# Side-chain replacements in a nanobody against a DUF3850 domain-containing protein

The starting design is a 116-residue nanobody (VHH) modelled against the strands and adjoining loops of a DUF3850 domain-containing protein from a marine sediment metagenome. Nothing described here has been made or assayed; all structures and binding effects are computed.

Target sequence: MNHELKTWPFYFDEVLLGLKPFEYRENDRGFQPGHTLRLREWNPDRKEYTGRNIHLLITKFWNSIPGLPENYCIMAIRFLRFWEDT

Starting design: EVQLQASGGGLVQAGGSLRLSCAASRSISDDDFNGWYRQAPGKQRELVASIYGDDDTYYPDSVKGRFAISRDNAENTVYLQMNSLKPEDTAVYYCNTIDEDDDEFWGQGTQVTVSS

Predicted complex (target, then binder):
Amino acid sequence: MNHELKTWPFYFDEVLLGLKPFEYRENDRGFQPGHTLRLREWNPDRKEYTGRNIHLLITKFWNSIPGLPENYCIMAIRFLRFWEDT
Amino acid sequence: EVQLQASGGGLVQAGGSLRLSCAASRSISDDDFNGWYRQAPGKQRELVASIYGDDDTYYPDSVKGRFAISRDNAENTVYLQMNSLKPEDTAVYYCNTIDEDDDEFWGQGTQVTVSS
């Protein structure tokens, strides 16, 4: 299962640079270990995608940590690929 | 559209080996993600191996050191070598591809049964 997610430029860059090896999101798509993510960089000011993309593998998943909001999850991620739309 | 055909399953004794094949109907490339997943009755489908690029492989701890994924682009086929099989490896095994356009394709499953 491959999930497409809008990602703001600041957060996108942190994942690309390896500074944030996890995702913290509402689990609205049924994320699981072994699923993949396509992060699509979204410019909120221009209301458009920038054309930059990251492909990630979910390697671990947590949804029952004390203090975690209901329906939220944390995912460990493994970088697969960066590309730009042509 | 990519069609995937998984094969190579069967019945094997614990400690034995099997090699699964996932044949693709069109060229596979280093820009594709390829994965092997398994699903036992009443359980969620889980990843057991993936390969991306030339040799970026991943295995969960449950199979690491026992399973090996490989890709033969010339034959349009992805393989899963399963060694030291255990009864808990019993499941239907599925392969998938996510191509450069981020489109996901799945093969039909092949049954692997490991007897004690």

Numbering is sequential along each chain, without an antibody numbering scheme. Binder F33, in CDR1, rests on target T36, L57 and L80, with framework residues Y37 and L47 against target G34. CDR2 lies along target R78, L80 and R81, while CDR3 reaches target M1, N2, T36, R38 and H55. Each trial alters the parent sequence, meaning the best design so far.

## Trial 1: F33N, S50V and Y58L

After F33N, S50V and Y58L, the binder is predicted to show a large loss in affinity relative to the parent sequence. No reliable pose emerges. In the parent, F33 covers target T36, L57 and L80, Y58 lies against target L57, T59 and R78, and S50 only grazes target L57. Removing both rings plausibly strips away important packing, but the individual effects cannot be separated.

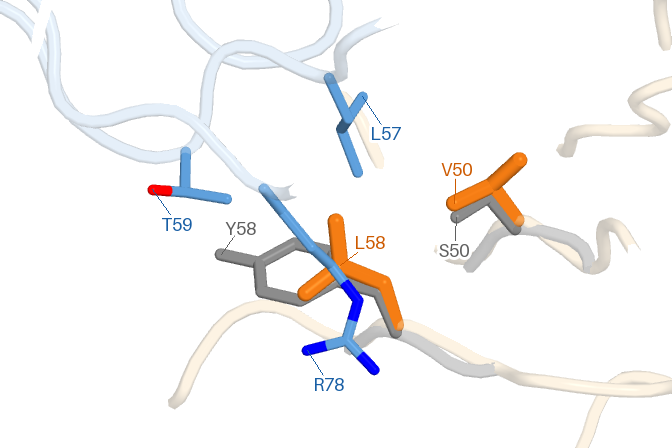
Y58L and S50V overlaid on the parent pose near target L57, T59 and R78, with old side chains gray, new ones orange and target residues blue. Dashes in these pictures mark polar contacts in a single prediction; the text counts only contacts that most of the models share.

## Trial 2: E100D

The E100D variant has a predicted affinity about level with the parent sequence. In CDR3, E100 only brushes target R81 and W83. D100 hydrogen-bonds to R81 through its backbone, and binder D102 gains contact with W83. Shortening the acid appears to matter little, and E100 stays.

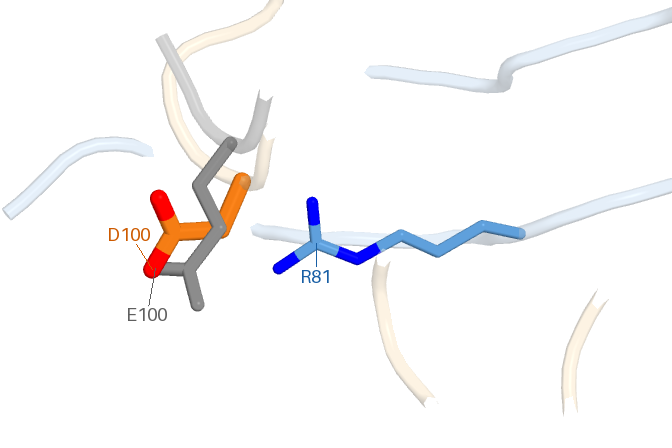
E100D beside target R81.

## Trial 3: D56Y

With D56Y, the binder is modelled to bind far more weakly than the parent sequence. D56, in CDR2, forms a salt bridge with target R78, whereas the variant cannot be placed with confidence. A bulky ring may fit poorly where a short polar side chain sits.

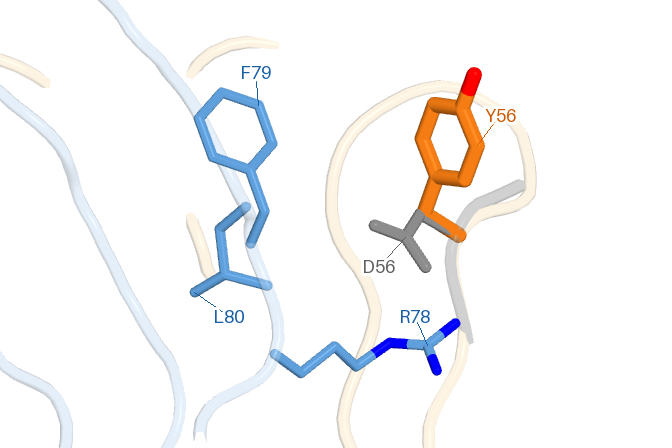
D56Y overlaid on the parent pose near target R78, F79 and L80.

## Trial 4: Y52L

Y52L is expected to improve binding. Y52, in CDR2, packs against target L80 and R81 and hydrogen-bonds to R81. Leucine retains only the L80 contact, while binder D102 gains packing on target W83. The hydrogen bond thus seems dispensable, and a compact aliphatic group may suit L80 better. Y52L enters the parent sequence.

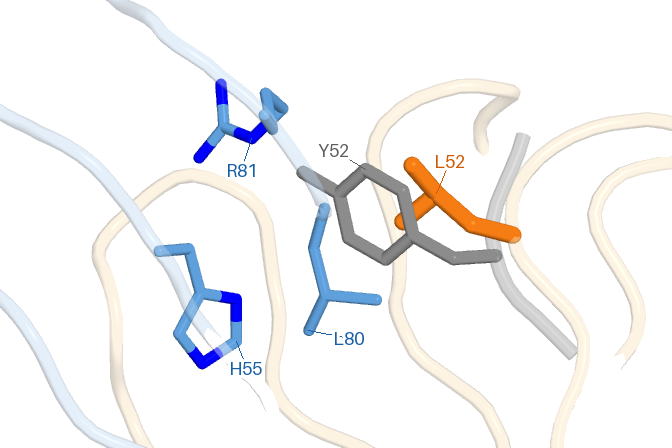
Y52L with target H55, L80 and R81.

## Trial 5: F33L

After F33L, predicted affinity falls far below that of the parent sequence. The phenyl ring spans target T36, L57 and L80, and with leucine the pose becomes uncertain. Hydrophobicity alone appears insufficient, perhaps because this patch needs a broad, flat side chain.

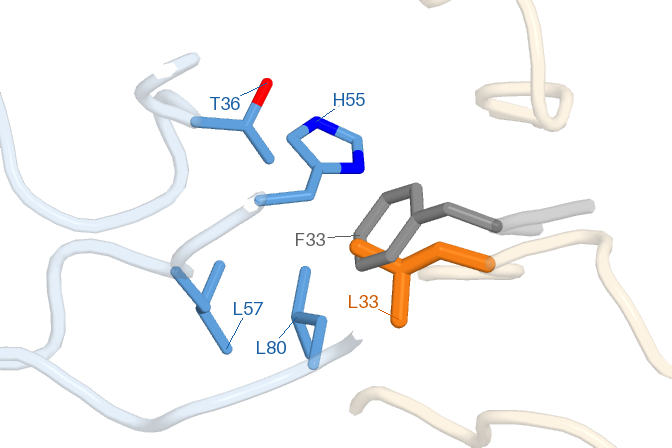
F33L with target T36, H55, L57 and L80.

## Trial 6: F33Y, T57N and Y58R

The variant carrying F33Y, T57N and Y58R has sharply decreased predicted affinity, and no dependable pose. These replacements add a hydroxyl at the largely nonpolar F33 site, alter a residue whose backbone bonds to target R78, and exchange the Y58 ring for a positive charge near that arginine. Any of them could contribute.

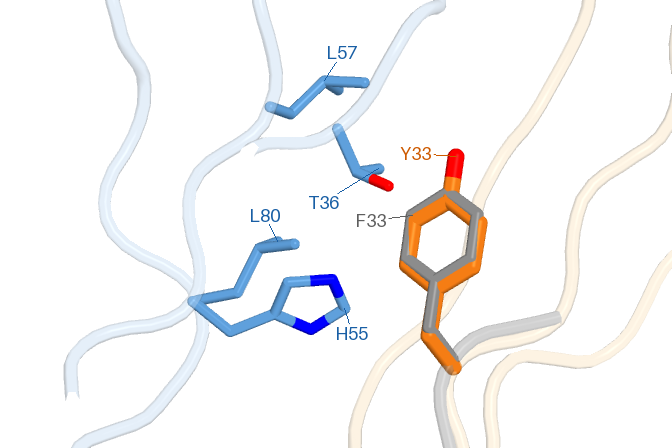
F33Y overlaid on the parent pose near target T36, H55, L57 and L80.

## Trial 7: E104F

With E104F, the binder is computed to bind much more weakly than the parent sequence. E104, in CDR3, lies against target M1 and hydrogen-bonds to the backbone of M1 and N2. The variant has no well-defined pose. A phenyl ring cannot replace those bonds, which probably anchor the loop at the target's N-terminus.

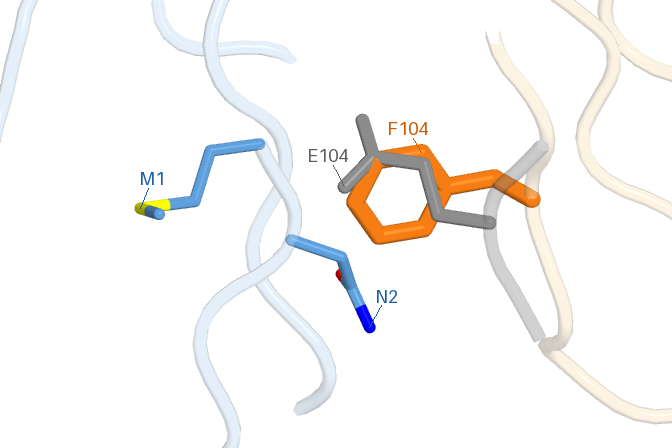
E104F beside target M1 and N2.

## Trial 8: D54R, E100S and D102N

Together, D54R, E100S and D102N are expected to weaken binding. Binder position 54 has no stable target contact before or after, and S100 keeps the backbone bond that E100 makes to target R81 in this parent. N102 preserves the hydrogen bonds to target N2 and the packing on R38, but loses the R38 salt bridge and the W83 contact. Binder D31 also loses its packing on R81. The reduced packing may matter, although no replacement is isolated.

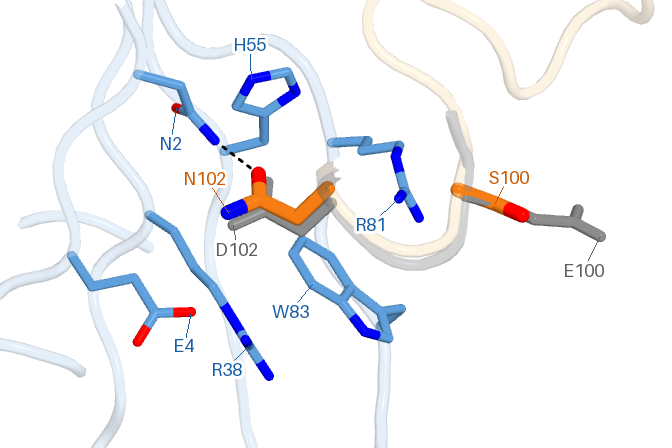
D102N and E100S with target N2, E4, R38, H55, R81 and W83.

## Trial 9: D102M

After D102M, the binder is predicted to show a large gain in affinity over the parent sequence. Methionine gives up the hydrogen bonds to target N2 and the salt bridge with R38, but packs against R38, W83 and now H55. Binder D31 gains a backbone bond to target R81, while binder I98 loses contact with N2.

A flexible nonpolar chain probably suits the target's rings and the aliphatic stem of R38. It also removes an acid that starts out close to negatively charged target E4. D102M is carried forward.

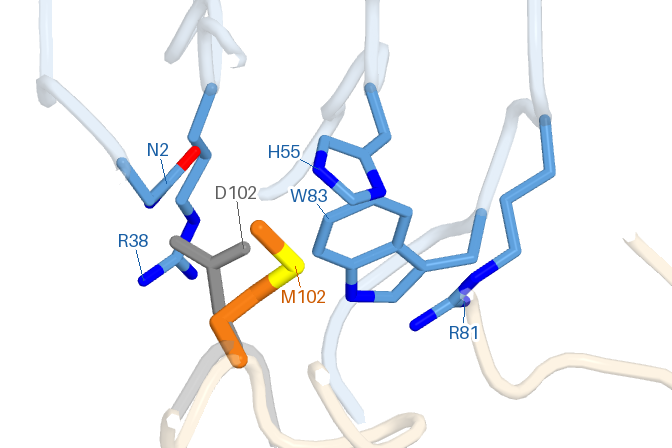
D102M with target N2, R38, H55, R81 and W83.

## Trial 10: D56N

The D56N variant roughly matches the parent sequence in predicted affinity. The salt bridge with target R78 gives way to hydrogen bonds with R78 and the target F79 backbone, and binder L52 gains contact with target R81. The amide apparently compensates for the lost charge, suggesting that the difficulty with D56Y lies in its bulk. The parent is unchanged.

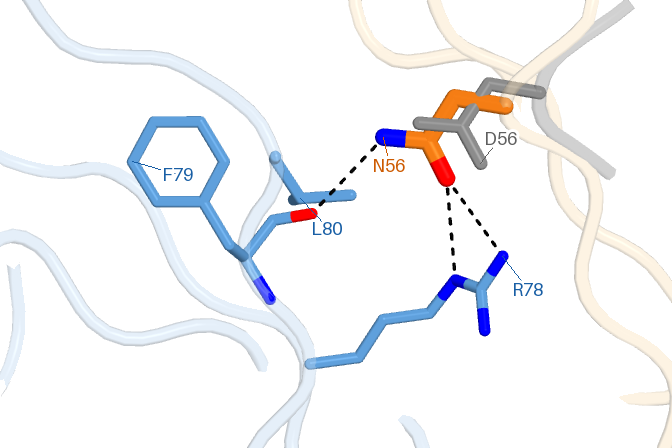
D56N with target R78, F79 and L80.

## Trial 11: Y58Q

With Y58Q, the binder is modelled to bind far more weakly than the parent sequence, and its placement is unresolved. Y58, in CDR2, lies across target L57, T59 and R78. A flexible amide probably cannot reproduce the ring's broad contact.

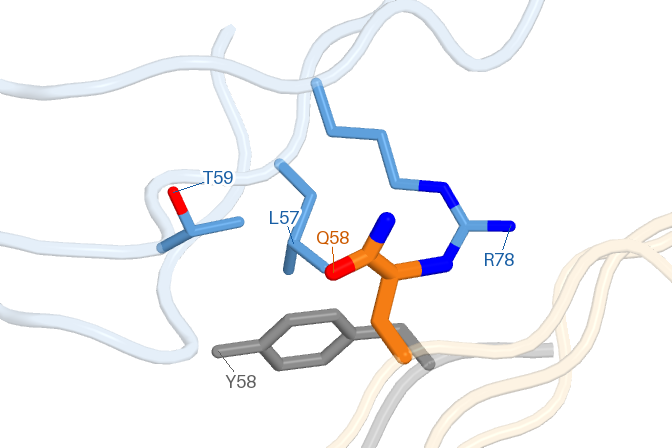
Y58Q with target L57, T59 and R78.

## Trial 12: D56N, T57I and D99T

D56N, T57I and D99T are jointly expected to improve binding. N56 hydrogen-bonds to target R78 and the backbone of both F79 and L80. Binder I57 keeps the backbone bond to R78, T99 remains as marginal to target R81 as D99, and binder L52 gains packing on R81. Since D56N alone is neutral, the gain seems to need at least one of the other replacements, but the contacts do not show which. All three enter the parent sequence.

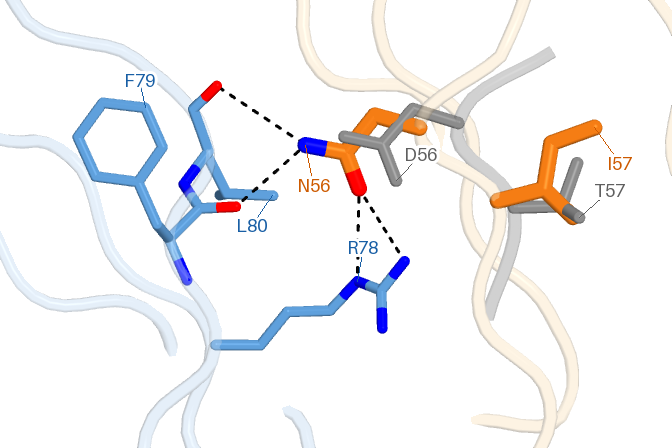
D56N and T57I with target R78, F79 and L80.

## Trial 13: I98Y

After I98Y, the binder is predicted to suffer a large loss in affinity. I98, in CDR3, sits against target T36 and H55. Tyrosine keeps H55 but leaves T36, packing against target M1 and N2 and bonding to their backbone. Meanwhile, binder F33 loses target T36 and L57, and binder D31 loses its packing on R81. The larger ring appears to buy peripheral contacts at the expense of central ones.

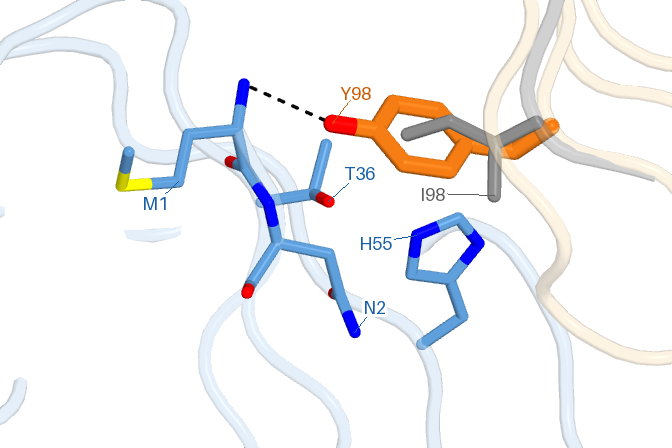
I98Y with target M1, N2, T36 and H55.

## Trial 14: Y58N

The Y58N variant has much lower predicted affinity than the parent sequence. Asparagine still touches target L57 and R78 and adds a hydrogen bond to R78, but no longer reaches T59. Binder L52 loses target L80, and binder I57 loses its backbone bond to R78. The tyrosine ring may therefore help seat the rest of CDR2.

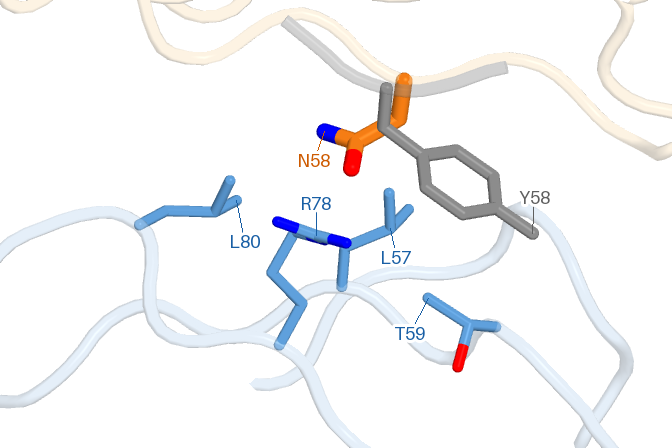
Y58N with target L57, T59, R78 and L80.

## Trial 15: E104I

With E104I, the binder is computed to bind far more weakly than the parent sequence, with no trustworthy pose. Like phenylalanine, isoleucine cannot accept hydrogen bonds from the backbone of target M1 and N2. The similar result with a smaller side chain points to lost polarity more than to excess size.

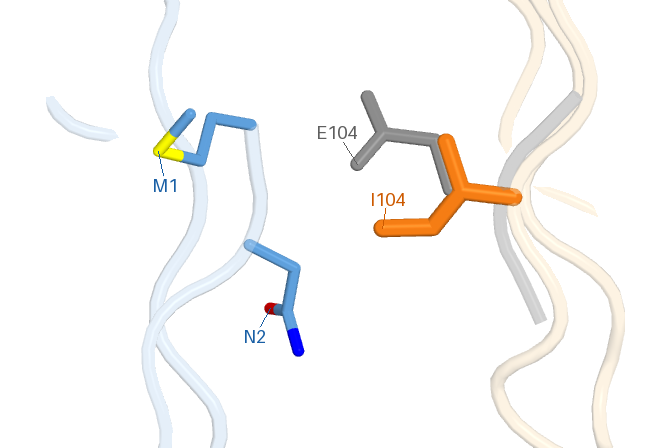
E104I overlaid on the parent pose near target M1 and N2.

## Trial 16: Y58L

Y58L, this time alone, is expected to weaken binding greatly. Leucine retains target L57 and R78 but loses T59, and binder L52 loses contact with target L80 and R81. As with asparagine, the disturbance spreads along CDR2, suggesting that the ring's reach and shape matter beyond its hydrophobicity.

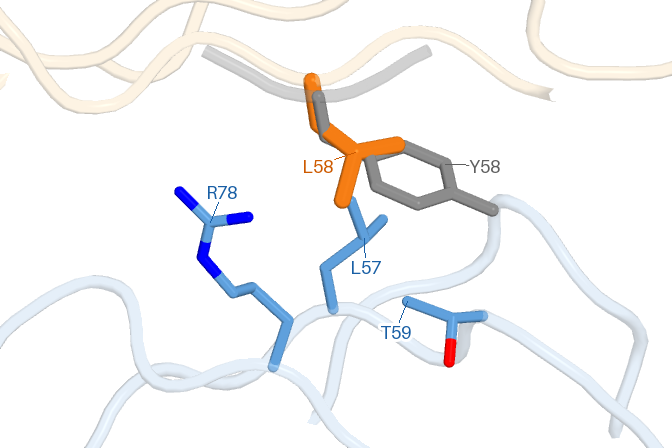
Y58L with target L57, T59 and R78.

## Trial 17: E100S

After E100S, predicted affinity is about the same as for the parent sequence. Both residues bond to target R81 through their backbone, which probably explains the tolerance. E100 is retained.

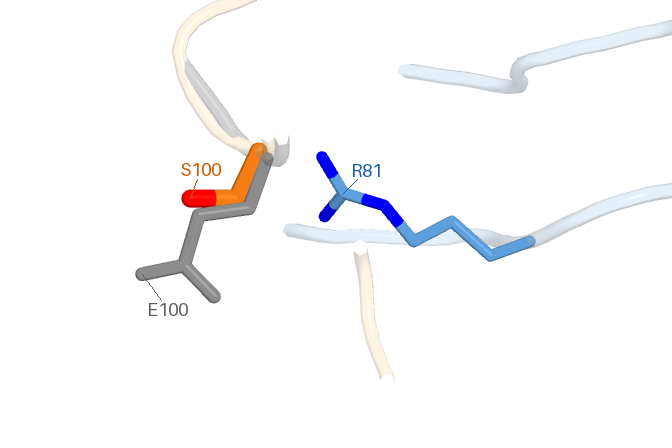
E100S beside target R81.

## Trial 18: F33L, N56D and Y58D

The variant carrying F33L, N56D and Y58D has greatly decreased predicted affinity and no credible pose. It removes the F33 ring from target T36, H55, L57 and L80, the Y58 ring from target L57, T59 and R78, and the N56 amide from the target F79 and L80 backbone. F33L and other Y58 replacements are each damaging alone, so either ring's loss could suffice. The parent stands.

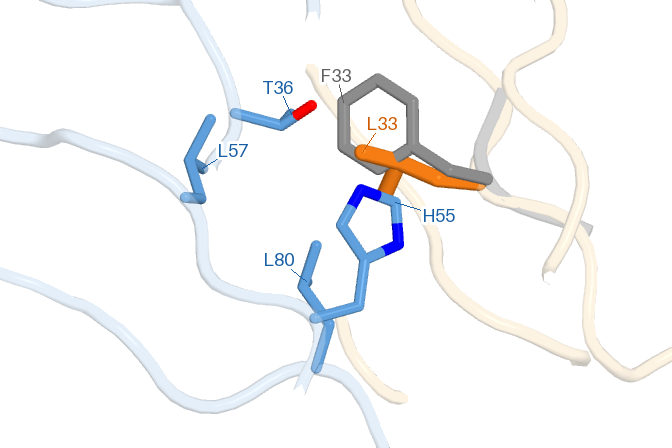
F33L overlaid on the parent pose near target T36, H55, L57 and L80.

## What the target wants from a binder

The best design is that of trial 12, carrying Y52L, D56N, T57I, D99T and D102M. It has a confidently modelled interface and is predicted to bind far better than the starting design.

Final design: EVQLQASGGGLVQAGGSLRLSCAASRSISDDDFNGWYRQAPGKQRELVASILGDDNIYYPDSVKGRFAISRDNAENTVYLQMNSLKPEDTAVYYCNTITEDMDEFWGQGTQVTVSS

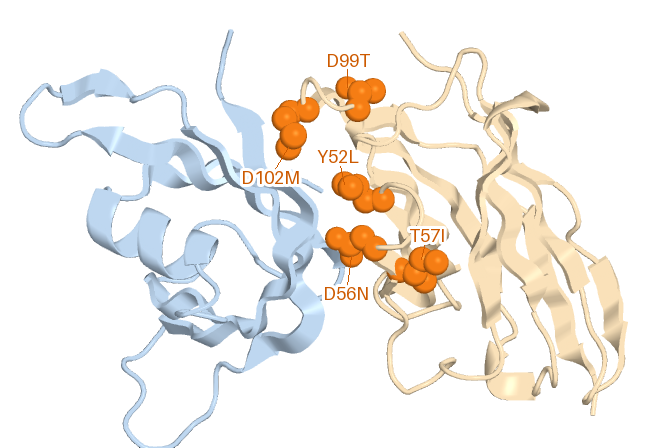
The final complex, with the target pale blue, the binder pale orange and side chains that differ from the start as orange spheres.

The predictions favor an interface built on two binder rings: F33 over target T36, H55, L57 and L80, and Y58 across target L57, T59 and R78. Around them, they favor aliphatic side chains, with L52 on target L80 and R81, I98 on T36 and H55, and M102 among R38, H55 and W83. Framework residues Y37 and L47 remain against target G34, but are never varied.

At the edges, the predictions favor E104 for bonding to the target's N-terminal backbone, and a short polar residue, asparagine or aspartate, at binder position 56. Binder positions 57 and 100 bond through their backbone, and position 100 accepts glutamate, aspartate or serine. The changes to avoid are smaller or non-aromatic residues at binder positions 33 and 58, bulky rings at 56 and 98, and nonpolar residues at 104.